# Nanobody design against a CxxH/CxxC protein

The target is the CxxH/CxxC protein of Shouchella clausii.

Target sequence: MARLNCKCGELLTNSLSPNNIELVVYTDEEWDDIINQAEKIDPLSIPEPRYEVWRCPKCERIYVFKEGEDGPYKTYILEK

Starting nanobody, numbered sequentially rather than by an antibody scheme: QVQLQESGGGLVQAGGSLRLSCVASGRPFGVRARVWFRQAPGKERKFVAAIDRSYIRLAESVKGRFTISRDNAKNTVHLQMNSLKPEDTAVYYCHSYDWWLKINYWGKGTQVTVSS

Predicted structure:
Amino acid sequence: MARLNCKCGELLTNSLSPNNIELVVYTDEEWDDIINQAEKIDPLSIPEPRYEVWRCPKCERIYVFKEGEDGPYKTYILEK
Amino acid sequence: QVQLQESGGGLVQAGGSLRLSCVASGRPFGVRARVWFRQAPGKERKFVAAIDRSYIRLAESVKGRFTISRDNAKNTVHLQMNSLKPEDTAVYYCHSYDWWLKINYWGKGTQVTVSS
């Protein structure tokens, strides 16, 4: 996903690298598997997260994307 | 599954430039790490460049001449090759590894020929 219009009106894009939109998220078990591959970890050996997760920097909504779908799979909003 | 397709190869004179592209398709999310290898006739495949988000690694033999970049909107990685030398002549392959599935993905390769 290259862009998303957030419900707050902010245009989210991952065209820049690094960016402040994409979150790199692993479960604790996934992270344990990653960091225990070797004594020293090549940054290129760190796998792509299984879920793509974006956070709007303005309103802090979180969007989770699922393989094969055009839009977010789930949207989470900050409770007040 | 991921499918990788290279393009942009061709014949160029020494000192010239070429821009290779590797498009990934088949998975909805972009393949994060993308690696270029090259194989000269009768030689083993050698690492050229890799990109993973903002992390970049270049083989020593191409530093200062090649750059690598990613267009996330098109799920495409580019290899800009400047100041080409006859030694750069090879088939260039795009590669990615899916850690979770333990699967290597390779493109069919694109021929780069640098004449003196």

All structures and binding effects here are computed, not measured.

## Variant 1

Binder Val31, in CDR1, has no steady target contact. Is V31L predicted to hurt binding?

Prediction: No, it helps, and V31L is kept in the incumbent, the best design so far. Leu31 grazes target Glu48, while binder Pro28 leaves target Glu67 and Gly68. These small changes do not clearly explain the gain.

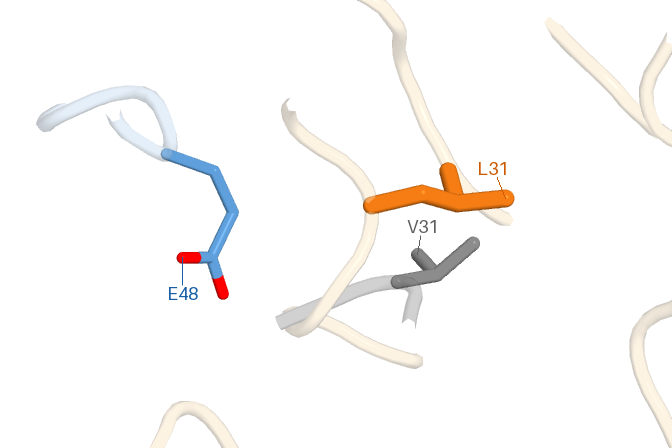
V31L beside target Glu48, with the old side chain gray, the new one orange and target residues blue. Dashes in these pictures mark polar contacts in a single prediction; the text goes by what most predictions agree on, which may be fewer bonds.

## Variant 2

Binder Phe29, in CDR1, rests against target Tyr51, Phe65, Lys66 and Glu67. After F29D, how well is the binder expected to bind?

Prediction: Probably less well than the incumbent, which stays. The complex cannot be placed with confidence. Aspartate likely suits this patch poorly, removing an aromatic ring and bringing negative charge toward Glu67.

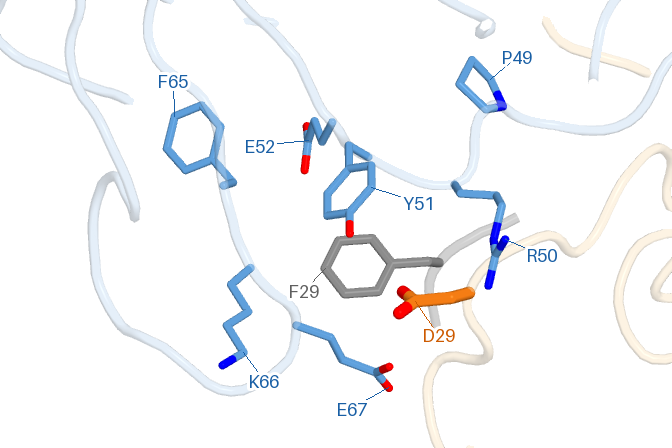
F29D with target Tyr51, Phe65, Lys66 and Glu67.

## Variant 3

Binder Gly30 in CDR1 skims target Glu48, and binder Asp52 in CDR2 holds a like charge near that same residue. What happens to predicted affinity with G30R and D52F?

Prediction: Affinity rises, and both mutations are carried forward. Arg30 forms a salt bridge with target Glu67, and Phe52 packs against target Ile46 and Glu48. Adding an attraction and replacing a repulsion with packing could both help, but their shares cannot be separated.

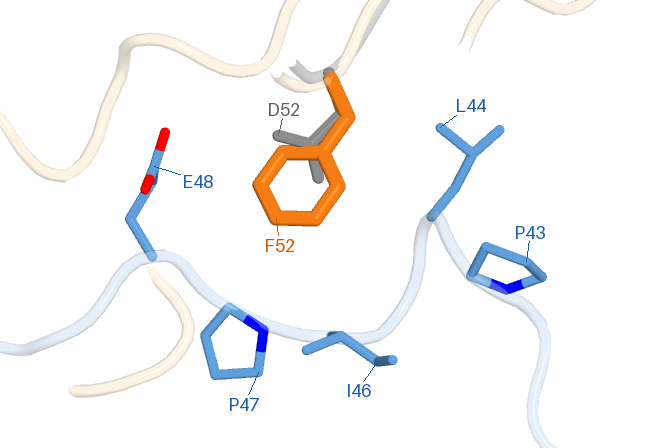
D52F with target Pro43, Leu44, Ile46 and Glu48.

## Variant 4

Binder Trp99, in CDR3, lies against target Asp33, Ile34, Gln37 and Pro47. Is W99S predicted to hurt binding?

Prediction: No, binding is essentially unchanged, and the incumbent stays. Ser99 still touches Pro47 and hydrogen-bonds to target Glu48, including through the backbone. The new polar bonds may offset the lost bulk.

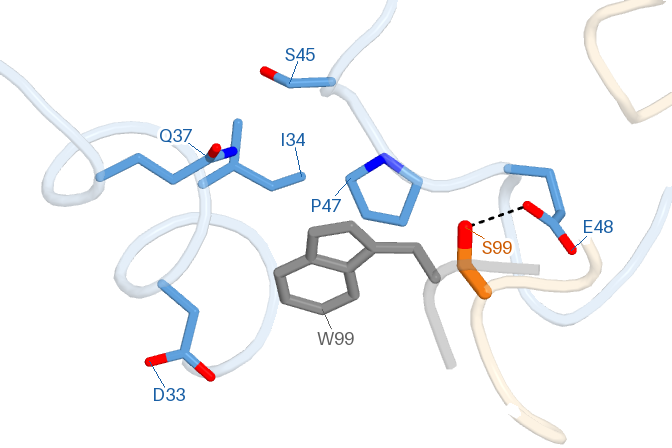
W99S with target Asp33, Ile34, Gln37, Pro47 and Glu48.

## Variant 5

Neither binder Ile56 in CDR2 nor Lys102 in CDR3 steadily touches the target. After I56T and K102G, how well should the binder bind?

Prediction: Probably about as well as before, so neither is kept. Binder Arg30 picks up contact with target Arg50, but both mutated positions remain off the interface, which likely explains their small effect.

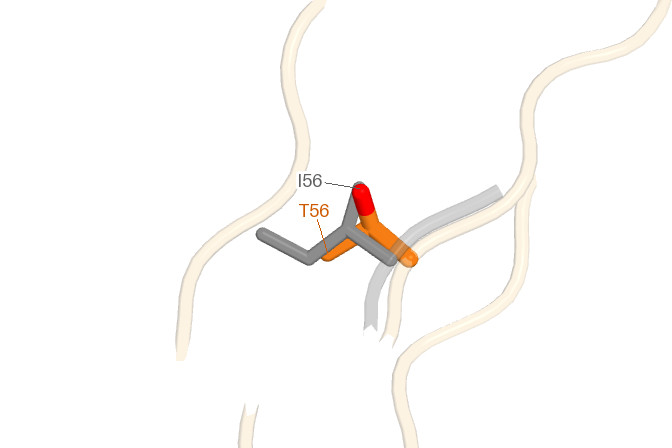
I56T, with no target residue close enough to draw.

## Variant 6

Binder Arg32 in CDR1 and Arg53 in CDR2 each form salt bridges with target Glu22 and Glu48. What happens to modelled affinity with R32Y and R53P?

Prediction: Affinity falls sharply, and the incumbent stands. No reliable binding pose emerges. Removing both positive charges from this acidic patch is a plausible cause, and proline may also distort CDR2.

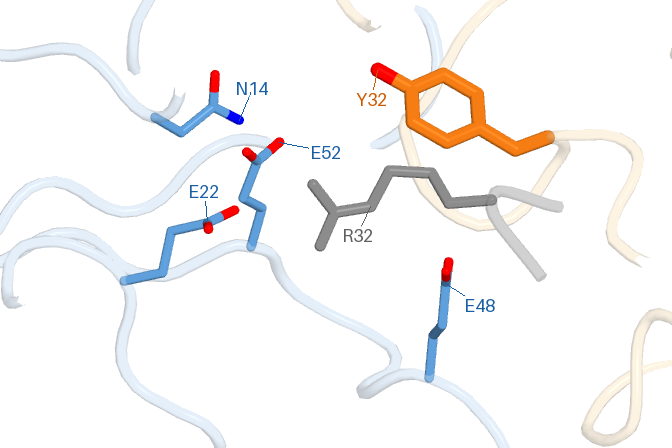
R32Y with target Asn14, Glu22, Glu48 and Glu52.

## Variant 7

Binder Pro28 in CDR1 brushes target Glu67. In CDR3, Trp99 covers target Asp33, Ile34, Gln37 and Pro47, and Leu101 has no steady contact. Are P28T, W99S and L101K predicted to hurt binding?

Prediction: No, they help, and all three join the incumbent. The pose shifts. Thr28 hydrogen-bonds to Glu67, Ser99 bonds to target Glu48, and Lys101 makes no lasting contact. Binder Arg27 now reaches target Glu52, Phe65 and Glu67, while binder Phe29 loses packing.

Since W99S alone was neutral, the gain seems to require at least one of its companions. Threonine offers a hydroxyl and a backbone NH that proline lacks, which may help anchor CDR1.

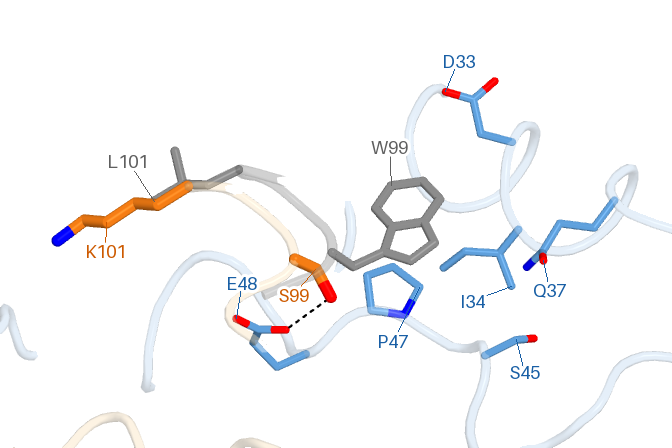
W99S and L101K with target Asp33, Ile34, Gln37, Pro47 and Glu48.

## Variant 8

Binder Arg30 now touches target Asn14 and forms salt bridges with target Glu22 and Glu52. Binder Tyr55 in CDR2 rests on target Pro43 and Leu44, and Tyr97 in CDR3 grazes target Glu48. After R30Y, Y55F and Y97I, how well is the binder expected to bind?

Prediction: Probably about as well as before, and the incumbent stays. Tyr30 hydrogen-bonds to Asn14 and Glu52, perhaps making up for the salt bridges. Phe55 and Ile97 keep their predecessors' contacts.

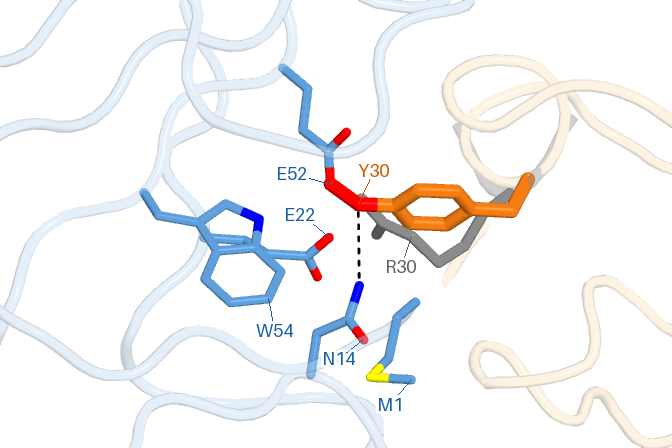
R30Y with target Asn14, Glu22 and Glu52.

## Variant 9

Binder Arg30 pairs with target Glu22 and Glu52, and Arg32 with target Glu48. Binder Phe52 covers target Pro43, Leu44 and Ile46. What happens to predicted affinity with R30Y, R32A and F52L?

Prediction: Affinity holds steady, and none is adopted. Tyr30 touches target Met1 and hydrogen-bonds to Glu52, Ala32 still meets Glu48, and Leu52 retains only Leu44. Binder Arg27 and Thr28 lose their hydrogen bonds to target Glu67. New contacts, including one between binder Ser54 and target Ser17, may compensate. The Arg32 salt bridge appears dispensable in this setting.

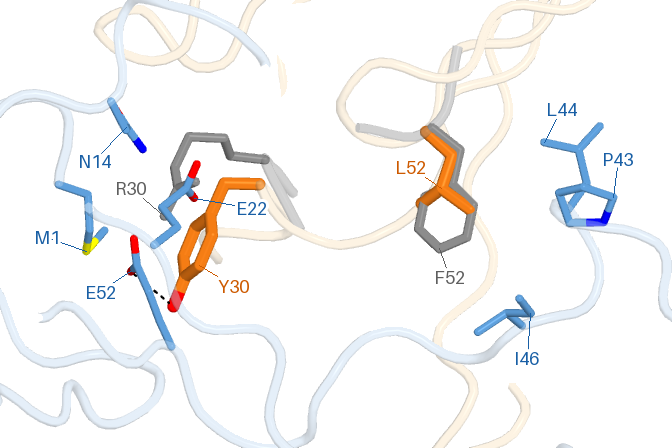
R30Y and F52L with target Met1, Glu22, Pro43, Leu44, Ile46 and Glu52.

## Variant 10

Binder Arg27, in CDR1, forms a salt bridge with target Glu52, packs against target Phe65 and bonds to target Glu67 through its backbone. Binder Phe52 sits on target Pro43, Leu44 and Ile46. Are R27N and F52W predicted to hurt binding?

Prediction: Yes, badly, and the incumbent remains. The pose moves, leaving Asn27 with only a hydrogen bond to Glu67, from which binder Thr28 detaches. Trp52 exchanges Leu44 for target Glu48. Either the lost arginine or the bulkier ring could be responsible.

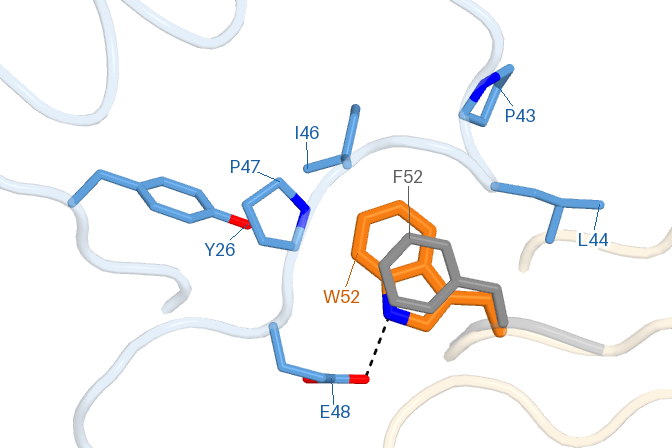
F52W with target Pro43, Leu44, Ile46 and Glu48.

## Variant 11

Binder Arg30 pairs with target Glu22 and Glu52. Binder Arg57, in CDR2, pairs with target Asp42 and leans on Leu44, while binder Ser99 touches target Pro47 and bonds to Glu48. After R30N, R57D and S99R, how well should the binder bind?

Prediction: Probably far less well, so all three are dropped. The model finds no trustworthy arrangement for the complex. Placing an aspartate where target Asp42 had a positive partner is one likely problem, though no mutation is isolated.

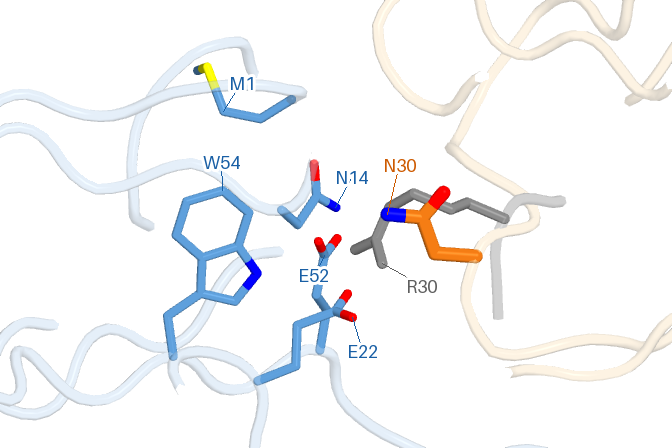
R30N, laid onto the incumbent's pose, with target Asn14, Glu22 and Glu52.

## Variant 12

Binder Arg53 now lies against target Val24, and binder Ser99 contacts target Pro47 and hydrogen-bonds to Glu48. What happens to computed affinity with R53F and S99P?

Prediction: Affinity falls steeply, and the incumbent stays. Phe53 keeps Val24 and Pro99 keeps Pro47, but the bonds to Glu48 vanish, as do CDR1's hydrogen bonds to target Glu67. Proline cannot donate a hydrogen bond and may reshape CDR3. Losing the charge at position 53 could also matter.

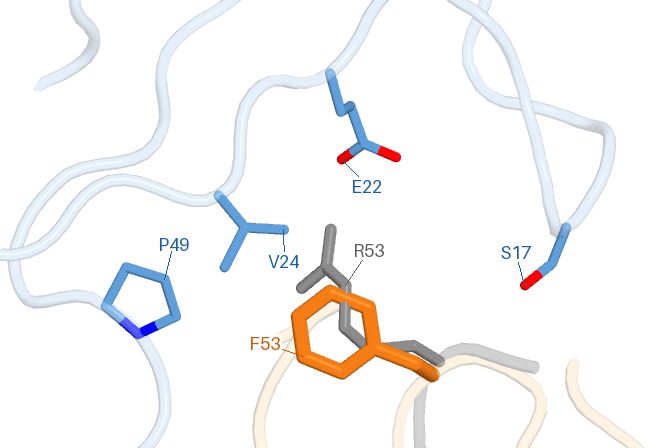
R53F with target Ser17, Glu22, Val24 and Pro49.

## Variant 13

Binder Arg27 engages target Glu52, Phe65 and Glu67, and binder Arg57 engages target Asp42 and Leu44. Are R27N and R57K predicted to hurt binding?

Prediction: Yes, severely, and neither is kept. In a shifted pose, Asn27 merely rests against Glu67, binder Thr28 loses its hold there, and Lys57 hardly reaches Asp42 or Leu44. Lysine keeps the charge but not the salt bridge. Both variants containing R27N fare much worse, which suggests that Arg27 matters, although it never changes alone.

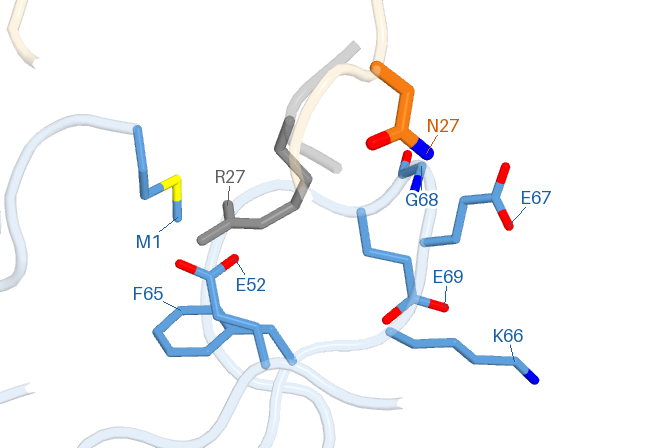
R27N with target Glu52, Phe65, Lys66 and Glu67.

## Variant 14

Binder Tyr55 packs against target Pro43 and Leu44. After Y55F alone, how well is the binder expected to bind?

Prediction: Probably less well, so tyrosine stays. Phe55 touches the same residues, while CDR1 loses hydrogen bonds to target Glu67. The local contacts do not explain the decline. Y55F was tolerated in variant 8, so its cost apparently depends on the accompanying mutations.

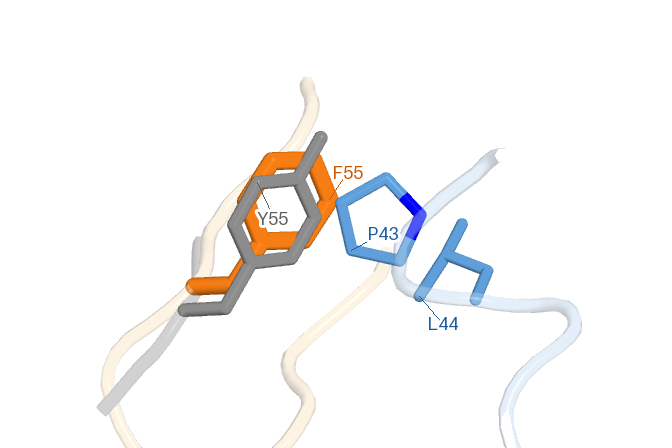
Y55F with target Pro43 and Leu44.

## Variant 15

Binder Arg30 forms salt bridges with target Glu22 and Glu52, and Arg57 forms one with target Asp42. What happens to predicted affinity with R30N and R57E?

Prediction: Affinity drops a long way, and the incumbent stands. Asn30 only skims target Asn14 and Glu22. Glu57 still touches target Leu44 but sets a negative charge beside Asp42. That repulsion and the missing salt bridges probably contribute together.

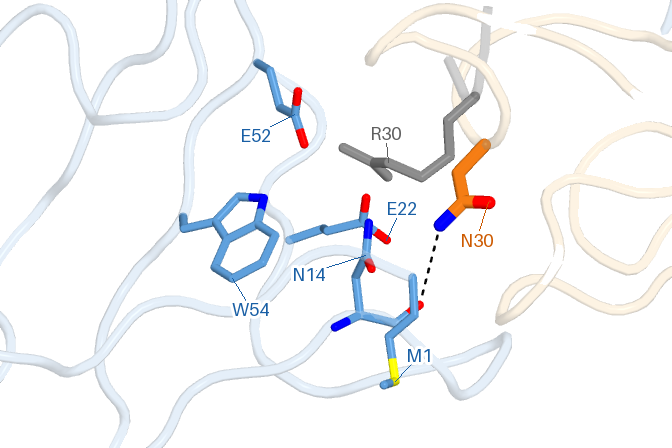
R30N with target Asn14, Glu22 and Glu52.

## Variant 16

Binder Tyr97 makes only glancing contact with target Glu48. Is Y97D predicted to hurt binding?

Prediction: Yes, it hurts, and it is discarded. Asp97 has no steady target contact. Binder Arg53 replaces Arg32 as the salt-bridge partner of Glu48, and CDR1 loses backbone bonds to target Glu67. The effect seems indirect, perhaps from adding negative charge to a binder facing an acidic surface.

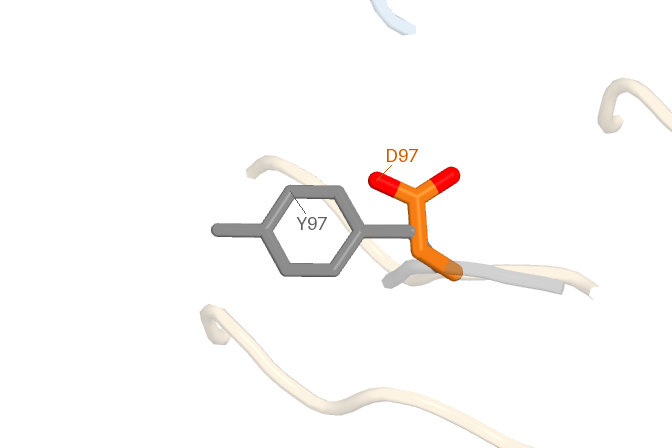
Y97D, with no target residue near enough to show.

## Variant 17

Binder Tyr55 lays its ring against target Pro43 and Leu44. After Y55M, how well should the binder bind?

Prediction: Probably much less well, and the incumbent is retained. Met55 reaches both residues, but CDR1's hydrogen bonds to target Glu67 disappear and binder Asp98 approaches that glutamate. A flexible chain may support the pose less well than a ring, since phenylalanine cost less. The local contacts alone do not show why.

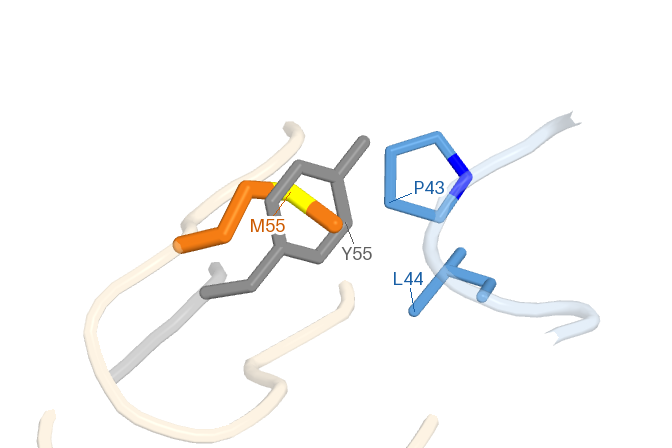
Y55M with target Pro43 and Leu44.

## Variant 18

Binder Arg30 pairs with target Glu22 and Glu52, Ser54 in CDR2 brushes target Ser17 and Pro18, and Ser99 bonds to target Glu48. What happens to modelled affinity with R30H, S54T and S99W?

Prediction: Affinity falls, and the incumbent stays. His30 hydrogen-bonds to target Asn14 and Glu22, and Thr54 remains peripheral. Trp99 packs against target Asp33, Gln37 and Pro47 without bonding to Glu48, and CDR1 loses hydrogen bonds to target Glu67. The added packing apparently fails to repay the polar losses.

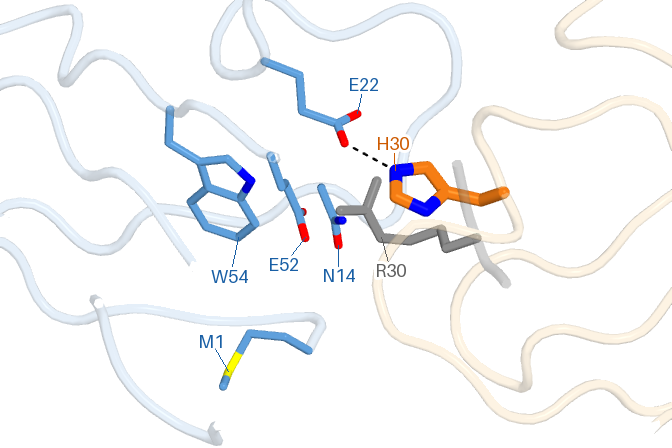
R30H with target Asn14, Glu22 and Glu52.

## The final design

The best design is variant 7, carrying P28T, G30R, V31L, D52F, W99S and L101K. It is predicted to bind far better than the starting nanobody, with moderate confidence in the modelled interface.

Final sequence: QVQLQESGGGLVQAGGSLRLSCVASGRTFRLRARVWFRQAPGKERKFVAAIFRSYIRLAESVKGRFTISRDNAKNTVHLQMNSLKPEDTAVYYCHSYDSWKKINYWGKGTQVTVSS

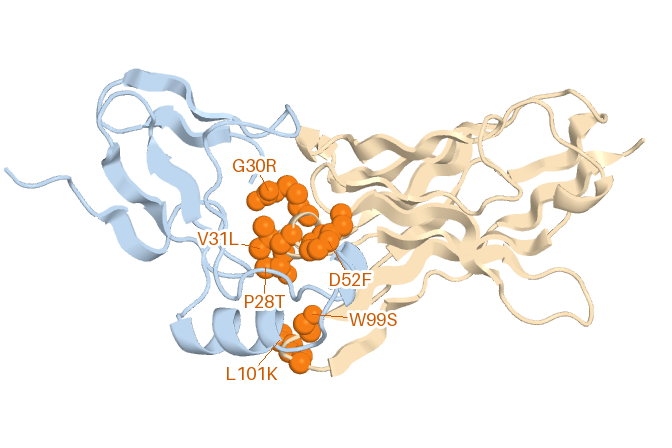
The final complex, with the target pale blue, the binder pale orange and side chains that differ from the start as orange spheres.

## What this target wants from a binder

The predictions favor positive side chains facing the target's acidic residues: binder Arg27 at Glu52, Arg30 at Glu22 and Glu52, and Arg57 at Asp42. Support for each comes from combined mutations. There is some latitude, since variants with tyrosine at 30, including one with alanine replacing Arg32, hold level.

Around target Pro43, Leu44 and Ile46, the models favor binder Tyr55 and a hydrophobic residue at 52, preferably phenylalanine, though leucine is tolerated in combination.

Hydrogen bonds complete the predicted interface, with binder Thr28 at target Glu67 and Ser99 at target Glu48. The Glu67 bonds vanish in many weaker variants, but also in a neutral one, so they are not the whole explanation. Binder Trp100, never mutated, packs against target Glu30, Pro47, Glu48 and Arg50.

The predictions argue against aspartate at binder positions 29 and 97 and methionine at 55. Less certainly, they disfavor acidic residues at 52 or 57, asparagine at 27 or 30, and proline at 53 or 99.